User: Which surface of 7,8-dihydroneopterin aldolase from Pseudomonadota does this nanobody cover?

Target: MSPMDDVVFIDGLRTQALIGVYDFERNGPQPLVFDVEMTMDTRAAGSSDALGDTVDYAVVAQTIEQLCAGSAFALVEALAETIAAHLLRAFPIRTVALRVTKPQAVPAARGVGVRIVRHAA

Starting nanobody: QWQLVESGGGLVQAGGSLRLSCTASGFTSILHFMAWYRQTAGNEREWVAFITSSGITKYAKSVKGRFTISRDNAKNTVYLQMNSLKPEDTAVYYCATSGDGDDGDTIKTYWGQGTPVTVSS

This is the structural model for those sequences.
Amino acid sequence: MSPMDDVVFIDGLRTQALIGVYDFERNGPQPLVFDVEMTMDTRAAGSSDALGDTVDYAVVAQTIEQLCAGSAFALVEALAETIAAHLLRAFPIRTVALRVTKPQAVPAARGVGVRIVRHAA
Amino acid sequence: QWQLVESGGGLVQAGGSLRLSCTASGFTSILHFMAWYRQTAGNEREWVAFITSSGITKYAKSVKGRFTISRDNAKNTVYLQMNSLKPEDTAVYYCATSGDGDDGDTIKTYWGQGTPVTVSS
Repeated sequence: MSPMDDVVFIDGLRTQALIGVYDFERNGPQPLVFDVEMTMDTRAAGSSDALGDTVDYAVVAQTIEQLCAGSAFALVEALAETIAAHLLRAFPIRTVALRVTKPQAVPAARGVGVRIVRHAA
Repeated sequence: QWQLVESGGGLVQAGGSLRLSCTASGFTSILHFMAWYRQTAGNEREWVAFITSSGITKYAKSVKGRFTISRDNAKNTVYLQMNSLKPEDTAVYYCATSGDGDDGDTIKTYWGQGTPVTVSS
């Protein structure tokens, strides 16, 4: 694995969003779970011990929470695209892998959702 | 054993105010999300407002500008300040939270028993 494939990650970020096509989904928010991997070279931060040389995952998590609170998409795919595009624009990351899970949408499943990978231009 | 205990419901004249409280106890983890729902007989529960542990809030359109949700994380208590009450606000109000299920792998919604609110014209 090359140094440019280092990852800053967030596992299991719990949020709430209005999401879905069905009337019962439009009547209130439902839980969403995000798993986020952001690729960058972490060697600079490892050498400097400076927050300015890495991606602040606390700010990323807050950004995702705010985007979820302000959204009303029908599809998790659309929410995922919006969040990925925002993260790539707002943070110095090369690639984002974003998994959005609806943990309650299919009771027989532990969760259903989408995983996307997007690259900076 | 976990508990969600609502209080503050009652009878009030239209234009009046009530403040609901919900205290959570016996949960083994931090409650990242707390919400209020309401229900009239024969209808689905309707989401009213939520607040995250970081303080992000969202309101249903029908109550925005009239209701305020807040929380005290140290006490695991959520509040709903209801102003300018209308007869259509008459319902049983439920506190809800999302947390880990018994197996630790699922996300479950936990409900209180409800507190009735009647707004007379």

Model: It covers the target's strand residues R14, Q16 and P31, a helix carrying E65, Q66 and A69, and loops around P29, Q104 and R110. Numbering runs sequentially along each chain, without an antibody scheme. All structures and binding effects here are computed, so experiments might show something different.

User: Does S98D make this nanobody a weaker binder of the target?

Model: No, it is predicted to make a stronger one, and it becomes the running best. At this CDR3 position, both serine and aspartate hydrogen-bond to target Q16. The partner is unchanged, so the gain may come from the charged carboxylate accepting a stronger hydrogen bond from the glutamine amide.

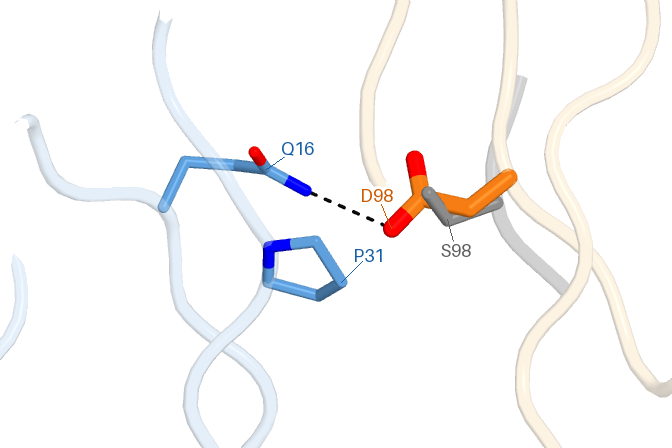
S98D beside target Q16 and P31, with the old side chain gray, the new one orange and target residues blue. Dashes in these pictures mark polar contacts in a single prediction; the text goes by what most predictions agree on, which may be fewer bonds.

User: Does F33N weaken or strengthen binding to the target?

Model: It strengthens predicted binding and joins S98D in the running best. In CDR1, phenylalanine rests against target Q16, whereas asparagine hydrogen-bonds to the backbone of target R14. A backbone hydrogen bond between binder W47 and target N27 is lost. The new bond may help, as may removing a bulky ring from this polar strand surface.

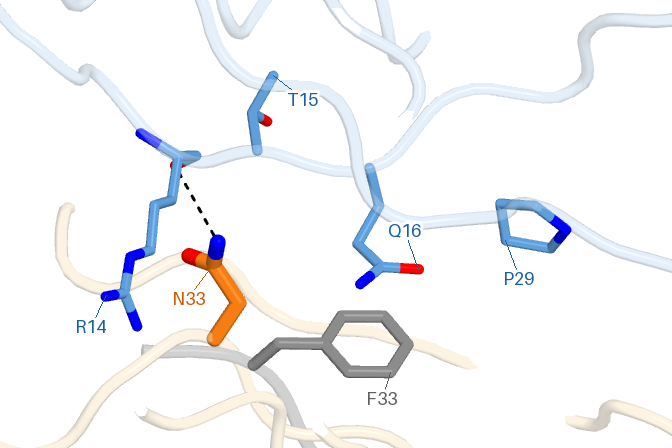
F33N with target R14, T15, Q16 and P29.

User: Does D105W give the target a stronger partner than the running best?

Model: No, the prediction is a roughly equivalent one, so D105 stays. Either side chain at this CDR3 position lies against target R110, and binder I56 gains a contact with target Q62. The much larger indole apparently brings no net advantage beside this loop.

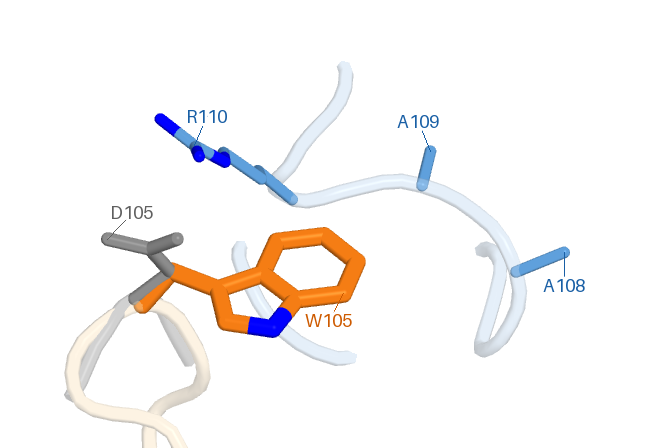
D105W near target A108, A109 and R110.

User: Does T52Y turn this nanobody into a better or a worse binder?

Model: A worse one, as modelled, so T52 stays. This CDR2 threonine sits against target E65. Tyrosine instead reaches target Q16 and A69 and hydrogen-bonds to the Q16 backbone, while the backbones of binder R45 and W47 gain bonds to target N27.

However, binder N33 trades its bond to the target R14 backbone for contact with Q16, binder F50 loses target A69, and binder I56 loses target E65. The large ring seems to make room for itself at its neighbours' expense.

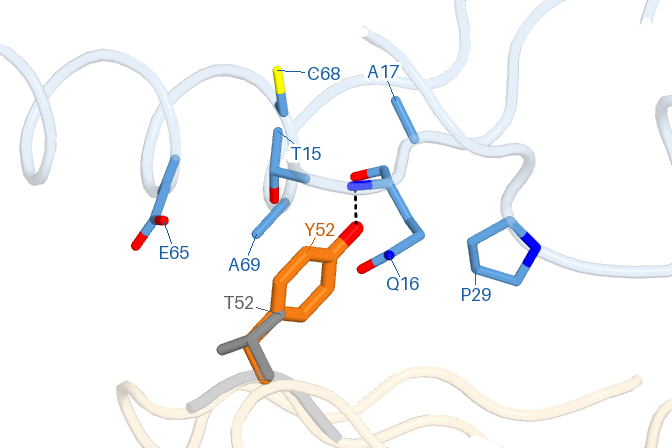
T52Y with target Q16, E65 and A69, the old binder laid onto the new pose.

User: Summarise the binding consequence of the F50M design.

Model: Greatly reduced predicted binding, so it is dropped. The CDR2 phenylalanine touches target Q16, P29 and A69, spanning strand, loop and helix. With methionine, the nanobody cannot be placed reliably, leaving no new contacts to interpret. A flexible chain may be a poor substitute for a flat ring at this junction.

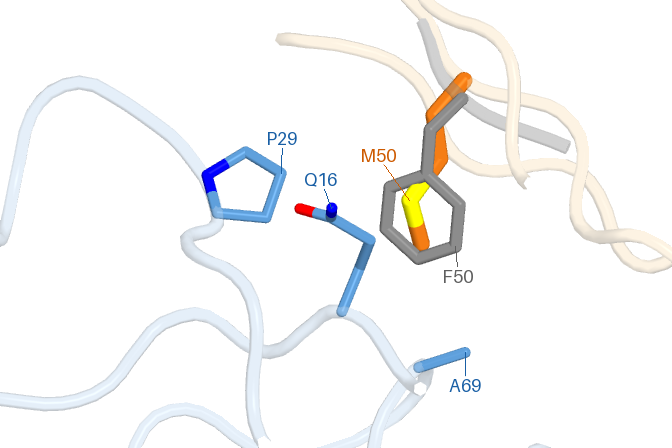
F50M among target Q16, P29 and A69.

User: Which direction does affinity for the target move with G99D/I107L?

Model: Downward, by prediction, and neither CDR3 replacement is kept. Binder position 99 only grazes target R14 as either glycine or aspartate. Leucine at 107 retains isoleucine's contacts with target R14 and P103 and its backbone bond to Q104, and adds P31. Elsewhere, binder D105 stops resting against target R110. That loss, or the loss of glycine's flexibility, could matter, but the two replacements cannot be judged separately.

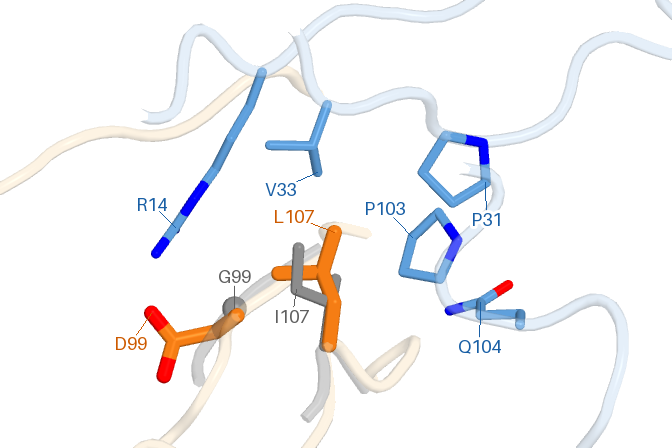
G99D/I107L with target R14, P31, P103 and Q104.

User: Does I56Q/K108L make this nanobody a weaker binder?

Model: Yes, it is predicted to be far weaker, and the running best stands. Binder I56 in CDR2 lies against target E65 and Q66, while K108 in CDR3 only brushes target Q104. The new design has no dependable binding arrangement. Losing a hydrophobic side chain on the helix is a plausible cause, though K108L may contribute.

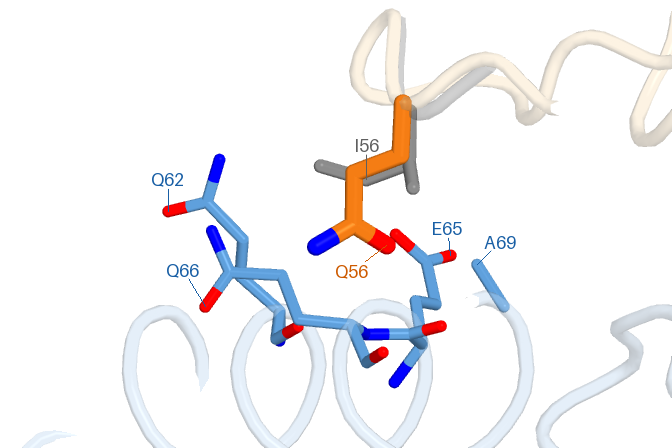
I56Q with target Q62, E65, Q66 and A69, the variant laid onto the earlier design's pose.

User: Does N33M weaken or strengthen binding?

Model: Neither; predicted binding is about steady, and N33 stays. Methionine gives up the bond to the target R14 backbone and leans on Q16. Binder H32 gains contact with target R14, while binder F50 and T52 lose target A69 and E65, respectively. Asparagine's hydrogen bond therefore looks replaceable, and the earlier gain at 33 may owe something to removing the rigid ring.

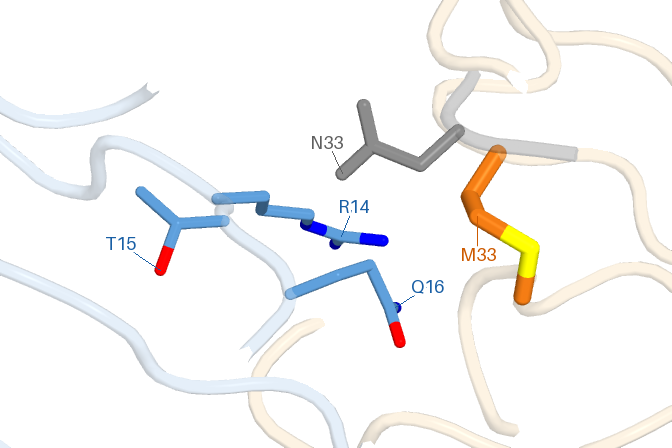
N33M beside target R14, T15 and Q16.

User: Does F50H/I107D give the target a stronger partner than the running best?

Model: No, a much weaker one is predicted, and both replacements are discarded. Beforehand, binder F50 contacts target Q16, P29 and A69, and binder I107 contacts target R14 and P103. Afterwards, no trustworthy placement emerges. Both replacements put polar groups where hydrophobic side chains meet a proline, which probably costs packing, although their shares of the damage are unknown.

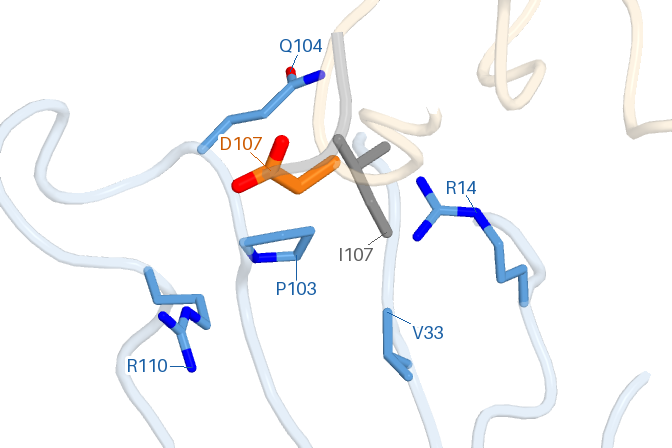
I107D with target R14, V33, P103, Q104 and R110.

User: Does T52A make a better or a worse binder?

Model: A far worse one, according to the prediction, so threonine remains. Alanine lacks the hydroxyl and branching of the residue that sits against target E65, and the complex becomes too uncertain to read. Since tyrosine also does worse, this position seems to need something close to threonine in size and character.

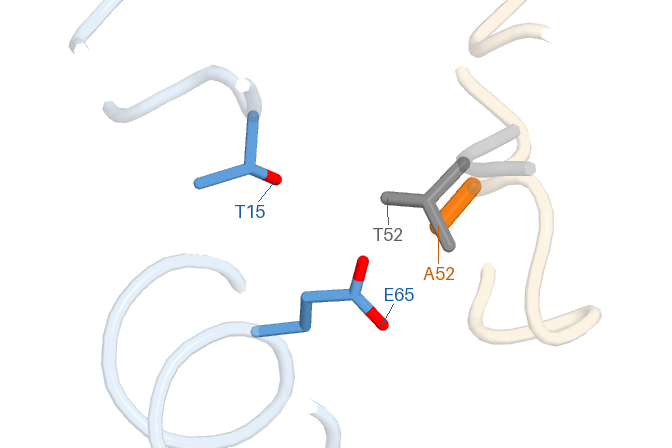
T52A near target T15 and E65.

User: Summarise what F50Y/I56V does to binding.

Model: It enhances predicted binding, and both CDR2 replacements enter the running best. Tyrosine keeps the ring's contacts with target Q16, P29 and A69 and adds a hydrogen bond to the Q16 backbone. Valine, branched and hydrophobic like isoleucine, keeps target E65 and Q66 and also touches Q62. Each preserves the existing chemistry while adding an interaction, so either or both could account for the gain.

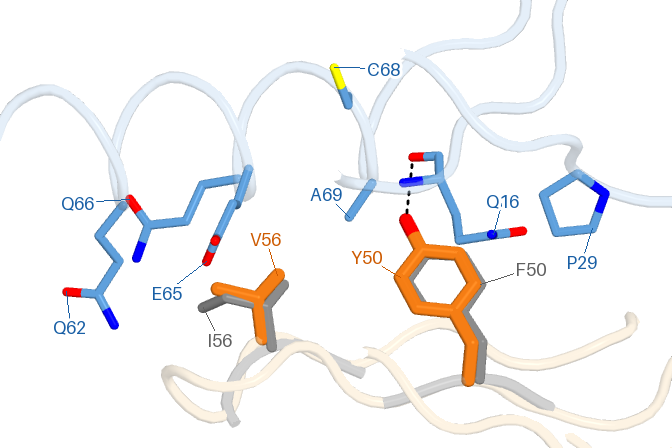
F50Y/I56V with target Q16, P29, Q62, E65, Q66 and A69.

User: Which direction does affinity move with K58R?

Model: Computed affinity stays about where it is, so K58 is retained. This CDR2 lysine touches target A69 and hydrogen-bonds to its backbone. Arginine does the same, adds backbone partners at target C68 and S71, and reaches L18. The contacts do not explain why this richer network brings no gain.

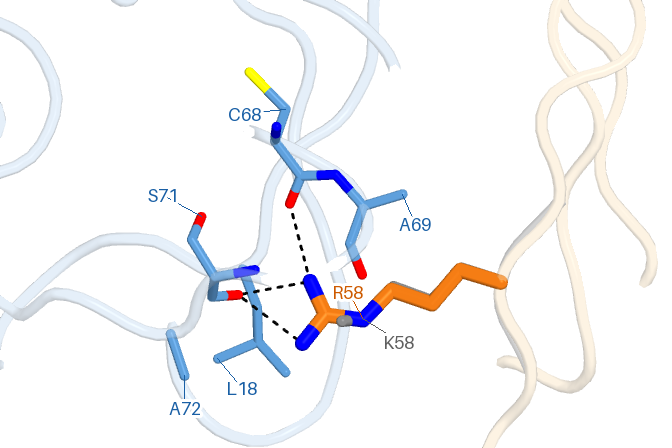
K58R with target L18, C68, A69 and S71.

User: Does H32Q make this nanobody a weaker binder?

Model: No, expected binding is essentially unchanged, and H32 stays. The CDR1 histidine has no consistent target contact in the running best, and glutamine only skims target R14. The position is probably too peripheral for this replacement to matter.

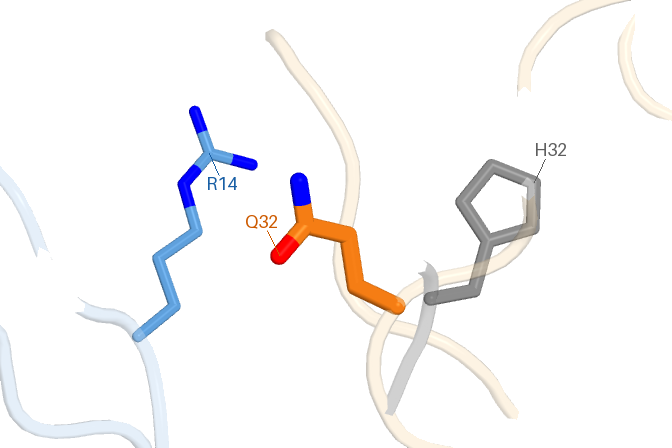
H32Q near target R14.

User: Does Y50F/D98S weaken or strengthen binding?

Model: It weakens predicted binding sharply, so Y50 and D98 are kept. In the running best, binder Y50 hydrogen-bonds to the target Q16 backbone, while binder D98 bonds to Q16 and touches P31. Restoring both starting residues leaves no reliable docked structure. This fits the earlier gains and suggests that hydrogen bonding around Q16 matters, without isolating either position.

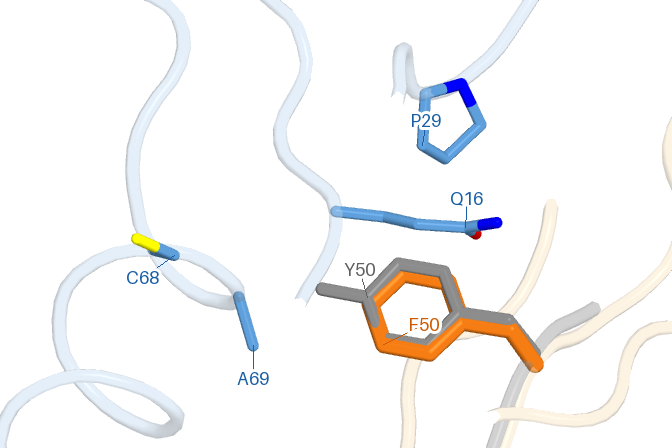
Y50F among target Q16, P29, C68 and A69.

User: Does I107N give the target a stronger partner than the running best?

Model: No, a weaker one as modelled, so I107 stays. Asparagine keeps the backbone hydrogen bond to target Q104 but loses isoleucine's packing against R14 and P103. Binder D100 also loses its salt bridge to target R14, and binder D105 loses both packing and a salt bridge with target R110. Isoleucine may help seat the surrounding CDR3 loop.

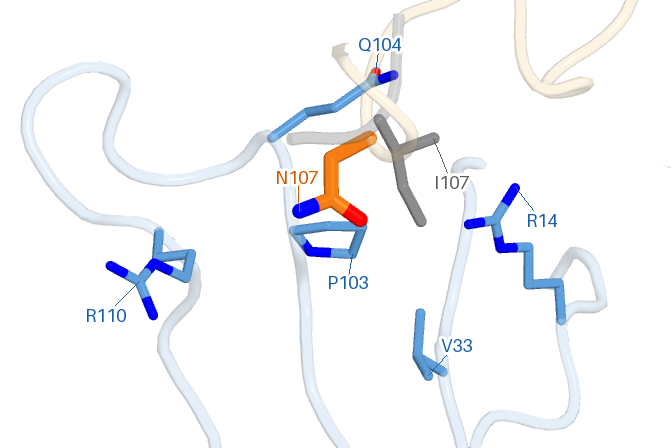
I107N with target R14, V33, P103, Q104 and R110.

User: Which design is best overall?

Model: The one carrying F33N/F50Y/I56V/S98D. It is predicted to bind far better than the starting nanobody, with a confidently modelled interface.

Final nanobody: QWQLVESGGGLVQAGGSLRLSCTASGFTSILHNMAWYRQTAGNEREWVAYITSSGVTKYAKSVKGRFTISRDNAKNTVYLQMNSLKPEDTAVYYCATDGDGDDGDTIKTYWGQGTPVTVSS

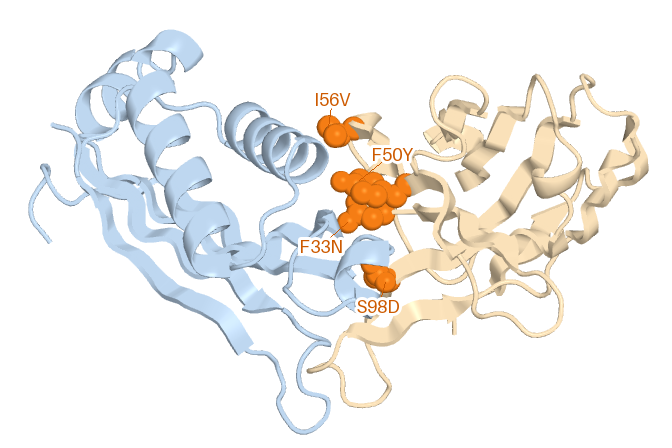
The whole final complex, with the target pale blue, the binder pale orange and the F33N/F50Y/I56V/S98D side chains as orange spheres.

User: What does this target want from a binder?

Model: The predictions favor hydrogen-bonding partners along the target's R14 to Q16 strand: aspartate at binder position 98, asparagine at 33, where methionine does comparably, and tyrosine at 50, whose ring also spans target P29 and A69. Against the target helix, they favor threonine at 52 and a branched hydrophobic residue at 56, though the evidence for V56 comes paired with Y50. In CDR3, they favor isoleucine at 107 against target R14 and P103, with binder D100 and D105 forming salt bridges nearby.

They argue against methionine at 50, alanine or tyrosine at 52, and asparagine at 107. Paired designs that make 50, 56 or 107 much more polar also fare badly. Extra bulk at 105, extra hydrogen bonds at 58 and glutamine at 32 bring no clear predicted benefit. Overall, the predictions favor keeping the close packing and adding hydrogen bonds around target Q16 that leave neighbouring contacts in place.